The starting design was an antibody Fv directed against a YCII-related domain-containing protein from Cyanophyceae.

Target sequence: MAWFVKLEEGIVTKARFDAVVPEHLAWLAQLERQGHRPVSGYWADRRGCNGDGAGGMLLFWADSWEEADALVRQDPLIRHGCVRWTLHAWTTVFGSPGAH

Starting design: VH: DVQLQESGPSLVKPSQTLSLTCSVTGDSVEFGYWSWIRKFPGNRLEYMGYVYYDGSTGYNPSLKSRISITRDTSKNQYYLDLNSVTTEDTATYYCANSSETYWGQGTLVTVSA VL: DIVLTQSPATLSVTPGNSVSLSCRASQSVSFSLHWYQQKSHESPRLLIKYSDTLESGIPSRFRGRGRGTRFRLSINSVETEDFGMYFCQQLFSRIPTFGGGTKLEIK

A model of the two together, with the target as the first chain:
Amino acid sequence: MAWFVKLEEGIVTKARFDAVVPEHLAWLAQLERQGHRPVSGYWADRRGCNGDGAGGMLLFWADSWEEADALVRQDPLIRHGCVRWTLHAWTTVFGSPGAH
Amino acid sequence: DVQLQESGPSLVKPSQTLSLTCSVTGDSVEFGYWSWIRKFPGNRLEYMGYVYYDGSTGYNPSLKSRISITRDTSKNQYYLDLNSVTTEDTATYYCANSSETYWGQGTLVTVSA
Amino acid sequence: DIVLTQSPATLSVTPGNSVSLSCRASQSVSFSLHWYQQKSHESPRLLIKYSDTLESGIPSRFRGRGRGTRFRLSINSVETEDFGMYFCQQLFSRIPTFGGGTKLEIK
Repeated sequence: MAWFVKLEEGIVTKARFDAVVPEHLAWLAQLERQGHRPVSGYWADRRGCNGDGAGGMLLFWADSWEEADALVRQDPLIRHGCVRWTLHAWTTVFGSPGAH
Repeated sequence: DVQLQESGPSLVKPSQTLSLTCSVTGDSVEFGYWSWIRKFPGNRLEYMGYVYYDGSTGYNPSLKSRISITRDTSKNQYYLDLNSVTTEDTATYYCANSSETYWGQGTLVTVSA
Repeated sequence: DIVLTQSPATLSVTPGNSVSLSCRASQSVSFSLHWYQQKSHESPRLLIKYSDTLESGIPSRFRGRGRGTRFRLSINSVETEDFGMYFCQQLFSRIPTFGGGTKLEIK
């Protein structure tokens, strides 16, 4: 079991990206109900974005790399081709994920 | 709304190539996954494969040597080619979008001498 | 490949009664499991995605649950329009697989 980080960058128009967002939020709600403790956001300043949509990060808990990879591939943003993305197993050096 | 429609021959002879077209309206085949799924007599469903937005494909291992899925973004269509068919390939063929919320009506293809 | 085993193969029910359909995976699929309904001469219709999330426009009498290897679809107070085939599908692997289906028929 470990924390995983998905980094993403939008590669479609804002309109196409925004059309998928409701389904993406429903998927995040599912991750939360299933105990994956998702923390999701996008870059507020939009710096570092290469596409028309914003880039962002999802931090979540999973049993293994295999589970983490399978879960993120079901993300509607990924299924619809809205983002370029990478996935990393994350080892905490300082602090706690999900601090208020 | 997204609409998908299969077209192609309803009868194919053994050893020939089965070629089907999926015509898409309401969305672009440049984005997401675009899938082919078939239903055999006896109600068994088989996921055949997909073409992804970047042109990459994924195929069911049972079909990998015989299947090809391609697309034409200018026509907003994607295609199934299944080589060397046998009577075991008789099925109703469906195309479906990424979320599998929208399916075509299905087309029955019979493989018979 | 991940094999999905649906049971029972056929389920006979009087309208108004409740039923539960089973889907078992040969290995864990986490919550990456969908349920479809298919009536005669129709395309499959998505009912439940991600084990328990009701698809838009699907009646609330349908309910999904499960995680890992054991999943169930429940229909509370079956209506006459509910008869037909029900399939589970896992999306954990890159190539999805379907269960063999359960036929829901009038008793």

All structures were modeled, and every effect on binding is a prediction drawn from them, not a measurement. Heavy- and light-chain residues carry the prefixes H: and L:, and target residues have none. Numbering is sequential along each chain.

The heavy chain covered one end of the site. H:Phe31 lay against Val12 and Arg16, H:Asp27 formed a salt bridge with Arg16, and H:Tyr53 rested on Ile11 and Gly81. H:Gly32, H:Tyr33, H:Tyr52 and H:Ser98 hydrogen-bonded to the helical stretch from Ile78 to His80.

The light chain spanned the helical surfaces around Gln30 and Ala70. L:Phe31 sat among Gln30, Leu31, Gln34, His36 and Leu71, while L:Phe92 covered Glu66, Glu67 and Ala70. Salt bridges joined L:Lys49 to Glu23, L:Asp52 to Arg33 and L:Arg67 to Glu67.

## Mutant 1

H:Ser28Thr/L:Phe92Trp scored far below the starting design. H:Ser28 in CDR-H1 had only grazed Arg16, whereas L:Phe92 in CDR-L3 had lain against Glu66, Glu67 and Ala70. The larger indole may have fitted that helix poorly, but the mutant could not be placed reliably on the target, and neither mutation could be singled out.

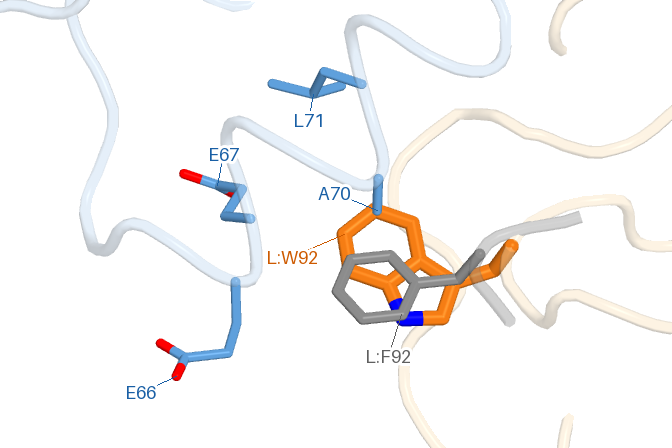
L:Phe92Trp near Glu66, Glu67, Ala70 and Leu71, with the old side chain in gray, the new one in orange and target residues in blue. The close-ups each come from a single predicted structure, whose polar contacts are dashed; some don't hold up in repeat predictions, and the text doesn't count them.

## Mutant 2

H:Phe31Trp/L:Phe31Met was predicted to bind far worse than the starting design. No dependable binding mode emerged. The heavy-chain mutation enlarged the ring over Val12 and Arg16. The light-chain mutation, in CDR-L1, replaced the flat ring beside Leu31 and Leu71 with a flexible side chain that might fill the space less well.

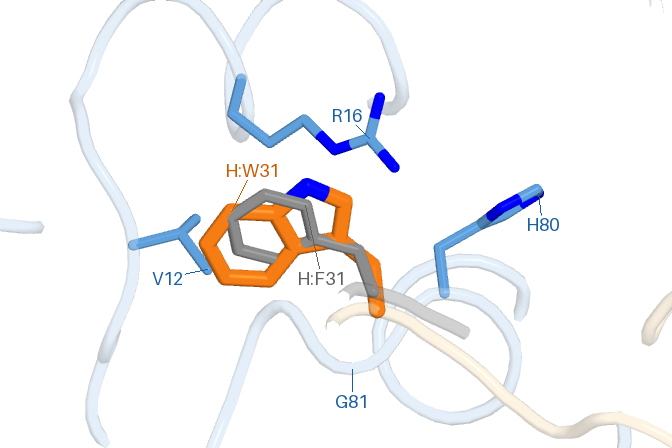
H:Phe31Trp near Val12, Arg16, His80 and Gly81.

## Mutant 3

H:Ser98Asn/L:Tyr50Thr was a better predicted binder than the starting design and became the parent sequence. In CDR-H3, H:Asn98 kept the backbone hydrogen bond to Arg79 and also reached His80. In CDR-L2, L:Thr50 gave up the tyrosine's contacts with Trp27 and Gln74, but retained the backbone bond to Gln30 and added a side-chain bond to it.

Elsewhere, H:Tyr33 lost its backbone bond to Arg79, and L:Thr53 its bonds to Gln30 and Arg33. The new polar contacts may have compensated, although the gain could not be assigned to either mutation.

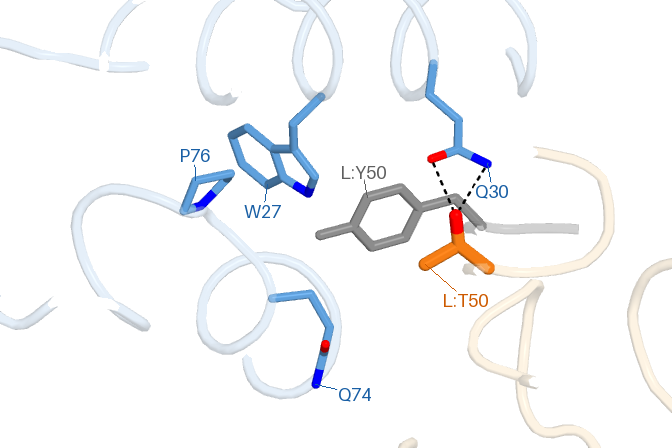
L:Tyr50Thr near Trp27, Gln30, Gln74 and Pro76.

## Mutant 4

H:Tyr53Phe/L:Thr50Gln scored about level with the parent sequence and was not retained. H:Phe53 in CDR-H2 still rested on Ile11 and Gly81, suggesting that the tyrosine hydroxyl contributed little. L:Gln50 kept the backbone bond to Gln30, with its side chain now lying against that residue instead of hydrogen-bonding to it.

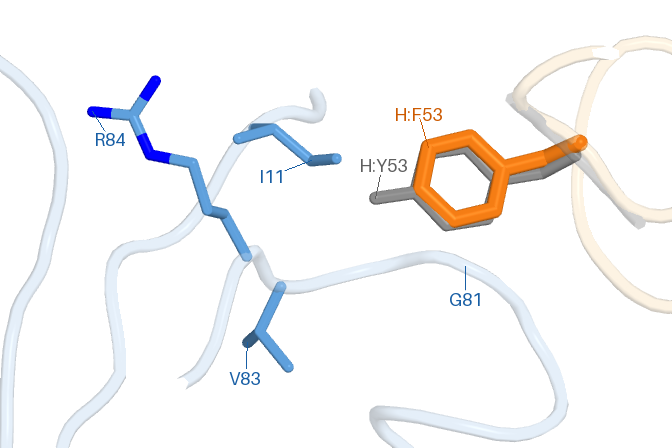
H:Tyr53Phe near Ile11, Gly81, Val83 and Arg84.

## Mutant 5

H:Asn98Ser/L:Phe31Tyr was a far poorer predicted binder than the parent sequence. The restored serine exchanged contact with His80 for closer engagement of Arg79. L:Tyr31 kept Gln34 but lost Gln30, Leu31 and Leu71. Although L:Thr53 regained its bond to Gln30, the framework residue L:Arg67 no longer bonded to Gln34 or His36. The added hydroxyl may have displaced the ring from its partly hydrophobic seat.

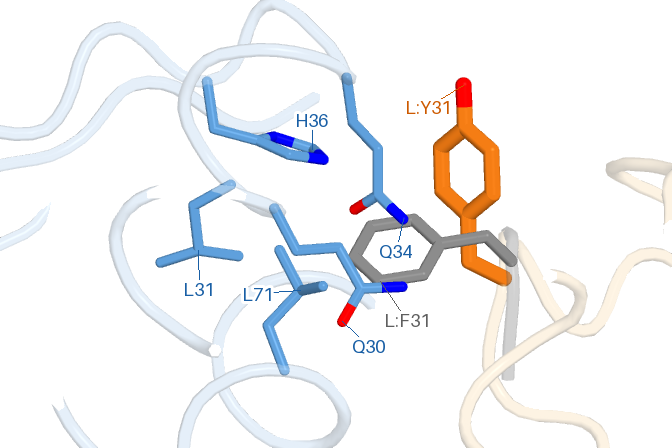
L:Phe31Tyr near Gln30, Leu31, Gln34, His36 and Leu71.

## Mutant 6

L:Phe31Leu/L:Thr53Lys scored far below the parent sequence. Its placement was too uncertain for contacts to be assigned. Leucine preserved the hydrophobicity of L:Phe31 but not its flat shape. Lysine replaced a CDR-L2 threonine that had only brushed Gln30 and Arg33, potentially bringing like charges together. Either mutation could have been responsible.

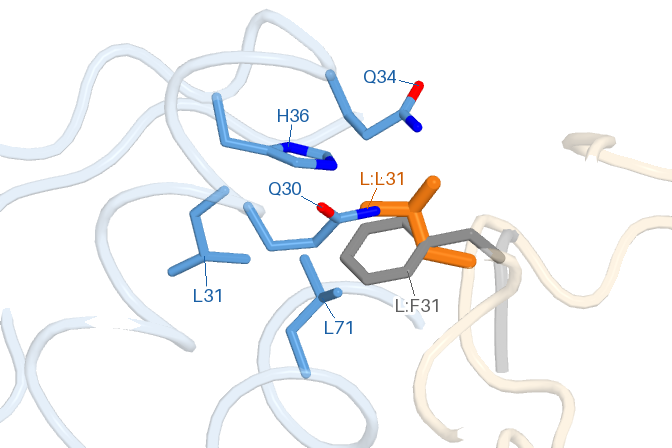
L:Phe31Leu near Gln30, Leu31, Gln34, His36 and Leu71.

## Mutant 7

H:Tyr33Lys/H:Tyr52Arg was predicted to bind far worse than the parent sequence. H:Tyr33 had supported Arg79, and H:Tyr52 had hydrogen-bonded to the Ile78 backbone. Replacing these rings with positive side chains near Arg79 plausibly cost packing and introduced repulsion, but no reliable complex was obtained to check this.

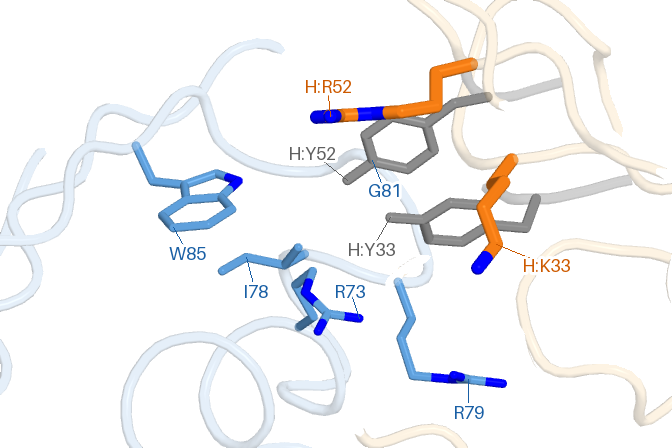
H:Tyr33Lys/H:Tyr52Arg near Arg73, Ile78, Arg79, Gly81 and Trp85.

## Mutant 8

L:Phe31Tyr/L:Thr53Ser scored below the parent sequence. As in mutant 5, the tyrosine kept only Gln34 among the phenylalanine's partners. L:Arg67 again lost its bonds to Gln34 and His36, and this time also its salt bridge with Glu67. Position L:53 remained peripheral, with serine just brushing Gln30. The recurring losses suggested that the hydroxyl at L:31 disturbed neighboring contacts as well as its own.

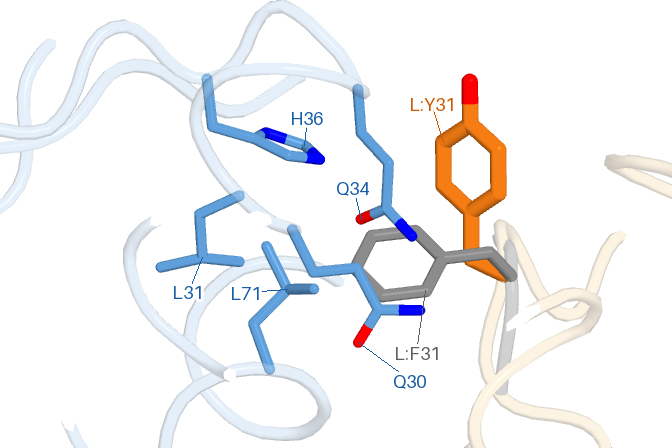
L:Phe31Tyr near Gln30, Leu31, Gln34, His36 and Leu71.

## Mutant 9

H:Asn98Leu/L:Phe31Asn was a far poorer predicted binder than the parent sequence. The model did not settle on a credible arrangement. Leucine removed a polar amide beside Arg79 and His80, while asparagine placed one where the phenyl ring had met Leu31 and Leu71. Both changes plausibly mismatched their surroundings.

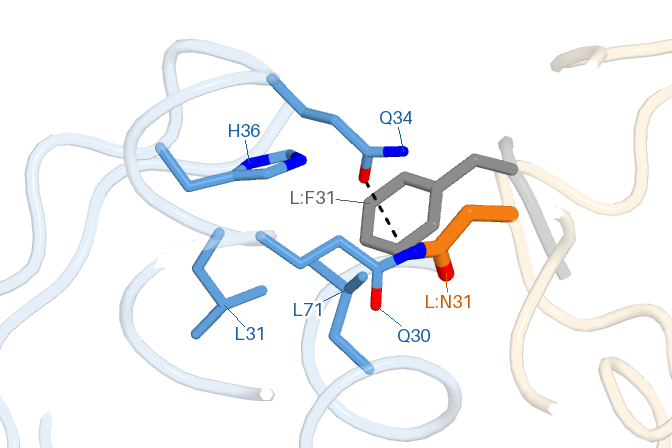
L:Phe31Asn near Gln30, Leu31, Gln34, His36 and Leu71.

## Mutant 10

H:Phe31Trp/H:Tyr53Asn was predicted to bind better than the parent sequence and replaced it. H:Trp31 kept Val12 and Arg16 and extended to Ile11. H:Asn53 gave up the tyrosine's packing on Ile11 and Gly81 and instead hydrogen-bonded to the Gly81 backbone. H:Tyr52 gained contact with Gly81, and H:Tyr33 recovered its backbone bond to Arg79.

The mutations may have been complementary, with the smaller asparagine leaving room for the indole at Ile11. The same tryptophan had appeared in mutant 2, so that earlier loss might reflect L:Phe31Met or crowding by H:Tyr53.

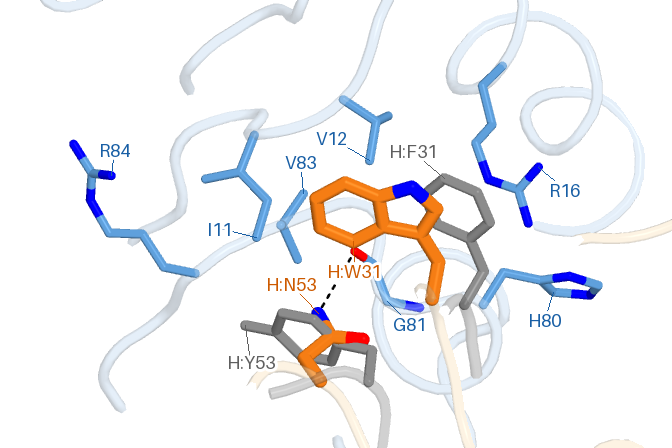
H:Phe31Trp/H:Tyr53Asn near Ile11, Val12, Arg16, His80 and Gly81.

## Mutant 11

H:Tyr33His/H:Asn98Asp scored far below the parent sequence. H:His33 kept the backbone pairing with Arg79 and added a bond to its main chain, but no longer packed against it. H:Asp98 retained only its backbone bond to Arg79, losing the asparagine's side-chain bond and packing, and formed no salt bridge. Close fit around this arginine appeared to matter more than a nearby opposite charge.

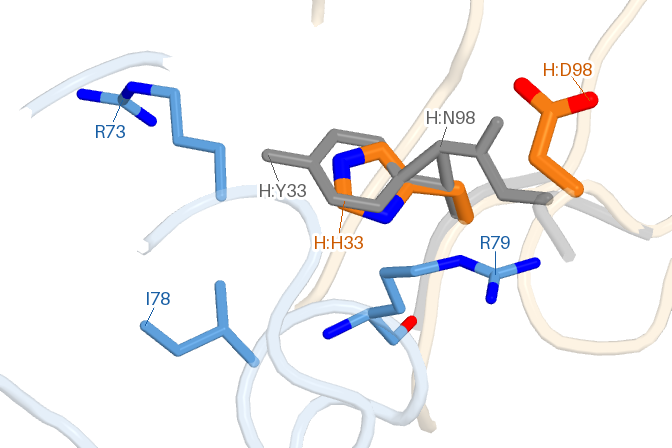
H:Tyr33His/H:Asn98Asp near Arg73, Ile78 and Arg79.

## Mutant 12

H:Tyr52Arg/H:Ser99Arg was predicted to bind far worse than the parent sequence. As in mutant 7, which shared H:Tyr52Arg, the binding mode was unresolved. The tyrosine had engaged Ile78 and Gly81, while H:Ser99 in CDR-H3 had only skirted Arg79. Loss of the ring and added positive charge near Arg79 were both possible causes.

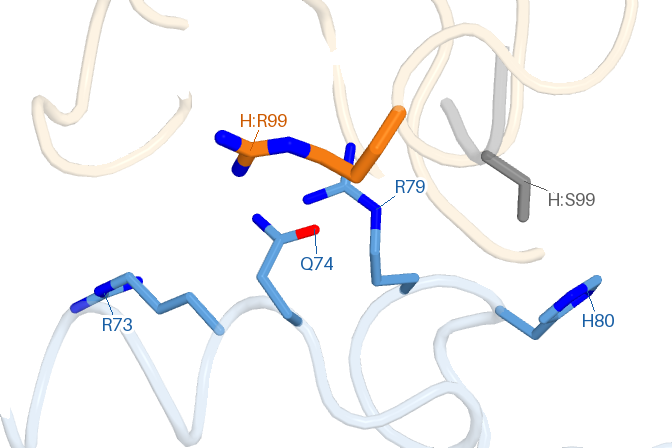
H:Ser99Arg, laid onto the parent sequence's pose, near Arg73, Gln74, Arg79 and His80.

## Mutant 13

H:Asn53Val/L:Thr53His was a poorer predicted binder than the parent sequence. Valine touched Gly81 but had no polar group to bond to its backbone. L:His53 lost the bond to Arg33 that threonine made in this parent and only grazed Gln30. H:Trp31 also withdrew from Ile11, and H:Asn98 stopped packing against Arg79. A backbone bond from L:Leu91 to Gln74 apparently did not offset these losses.

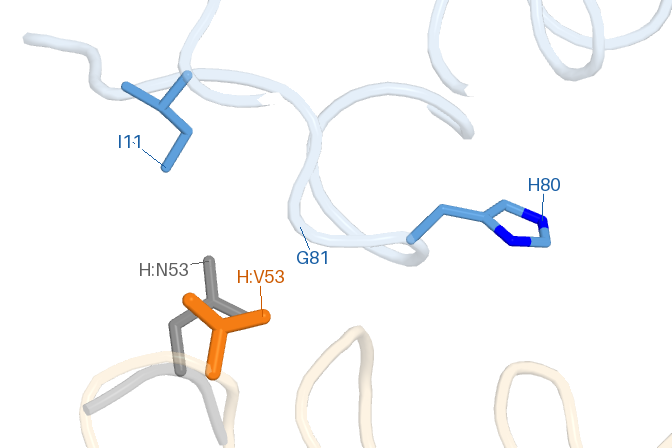
H:Asn53Val near Ile11, His80 and Gly81.

## Mutant 14

H:Tyr33Leu/L:Phe92Leu scored below the parent sequence. H:Leu33 preserved the backbone pairing with Arg79 but not the ring's packing against it. L:Leu92 reached Ala70 but neither Glu66 nor Glu67. Although H:Asn98 gained a hydrogen bond and packing with His80, the leucines seemed too small to replace the aromatic surfaces.

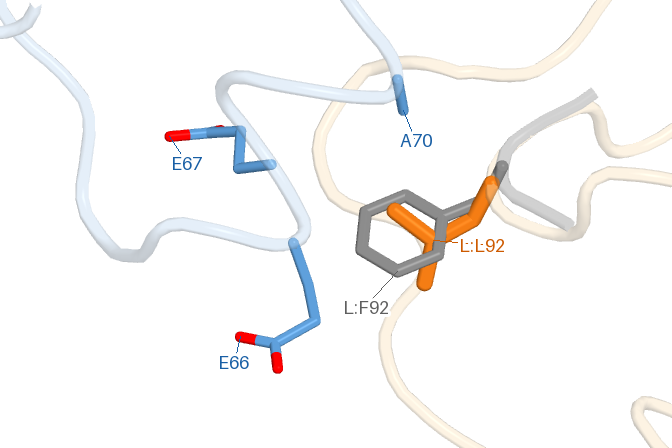
L:Phe92Leu near Glu66, Glu67 and Ala70.

## Mutant 15

H:Gly32Ser/L:Ser32Asn was predicted to bind about as well as the parent sequence, which was kept. Both original residues had made only marginal contact. H:Ser32 now lay against His80 and bonded to its backbone, and L:Asn32 bonded to the Ala70 backbone. However, H:Tyr33 lost its backbone bond to Arg79 and H:Asn98 its packing there, so gains and losses may have canceled.

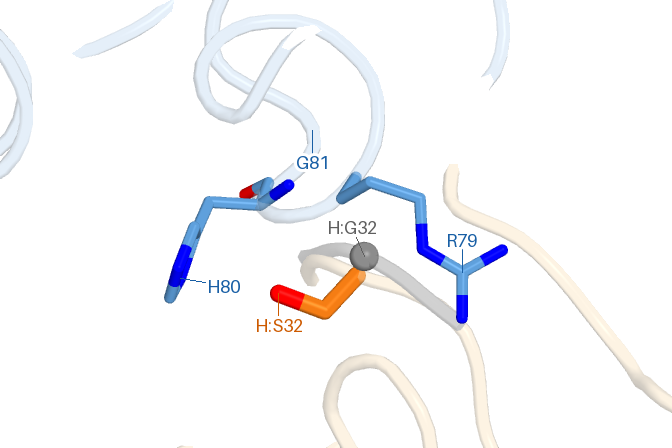
H:Gly32Ser near Arg79, His80 and Gly81.

## Mutant 16

H:Ser99Asp/L:Ser32Leu scored above the parent sequence and was carried forward. Whereas L:Ser32 had scarcely reached Ala70, leucine settled against Ala70, Leu71 and Gln74, extending CDR-L1 coverage of the patch beside L:Phe31. H:Asp99 replaced a marginal Arg79 contact with a potentially repulsive approach to Glu23, which did not explain the gain. The added hydrophobic packing was the likelier cause, though it was not tested alone.

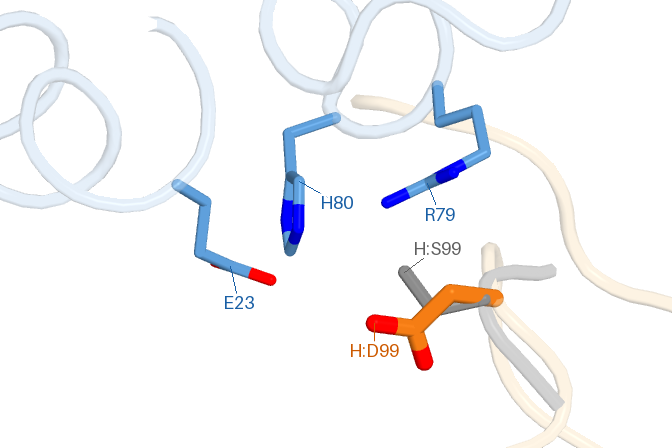
H:Ser99Asp near Glu23, Arg79 and His80.

## Mutant 17

L:Leu32Gly/L:Asp52Trp was predicted to bind worse than the parent sequence and was not retained. Glycine vacated Ala70 and Leu71 and only brushed Gln74. L:Trp52 in CDR-L2 lay against Gln30 and Gln34, but sacrificed the aspartate's hydrogen bond to Gln30 and salt bridge with Arg33. L:Thr50 also lost a bond to Gln30. Added bulk seemed a poor substitute for the lost packing and polar pairing.

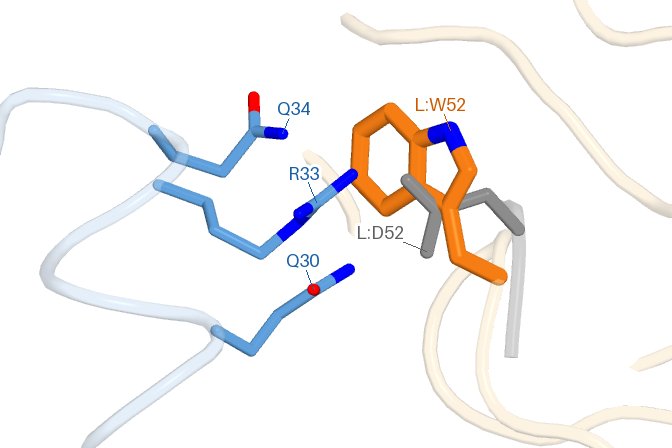
L:Asp52Trp near Gln30, Arg33 and Gln34.

## Final design and target preferences

Mutant 16 was the best design overall. It scored far above the starting design, had a confidently modeled interface, and carried H:Phe31Trp/H:Tyr53Asn/H:Ser98Asn/H:Ser99Asp/L:Ser32Leu/L:Tyr50Thr.

Final design: VH: DVQLQESGPSLVKPSQTLSLTCSVTGDSVEWGYWSWIRKFPGNRLEYMGYVYNDGSTGYNPSLKSRISITRDTSKNQYYLDLNSVTTEDTATYYCANNDETYWGQGTLVTVSA VL: DIVLTQSPATLSVTPGNSVSLSCRASQSVSFLLHWYQQKSHESPRLLIKTSDTLESGIPSRFRGRGRGTRFRLSINSVETEDFGMYFCQQLFSRIPTFGGGTKLEIK

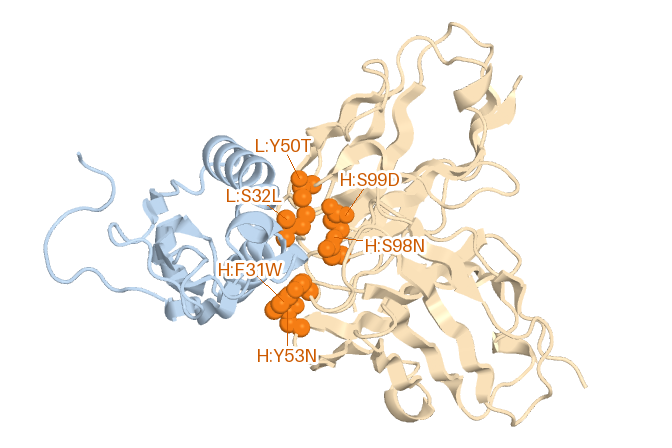
The final complex, with the target in pale blue, the binder in pale orange and side chains that differ from the starting design as orange spheres.

Because mutations were tested in pairs, preferences at individual positions remained inferences. On the light chain, the predictions favored hydrophobic coverage around Leu31, Ala70 and Leu71, supplied by phenylalanine at L:31 and L:92 and leucine at L:32. Polar residues suited the edges of this patch: L:Thr50 at Gln30, L:Asp52 at Gln30 and Arg33, and L:Arg67 at Gln34, His36 and Glu67.

On the heavy chain, they favored tryptophan at H:31 over Ile11, Val12 and Arg16, paired with asparagine at H:53 to bond to the Gly81 backbone. The helix end from Ile78 to His80 was best served by tyrosines at H:33 and H:52 and a neutral amide at H:98. The salt bridge from H:Asp27 to Arg16 persisted but was never tested.

The predictions argued against replacing L:Phe31, since every mutant with methionine, tyrosine, leucine or asparagine there scored lower. They also disfavored changing the ring at L:92, giving up the packing against Arg79, adding positive side chains near that arginine, and trading the Arg33 salt bridge for bulk.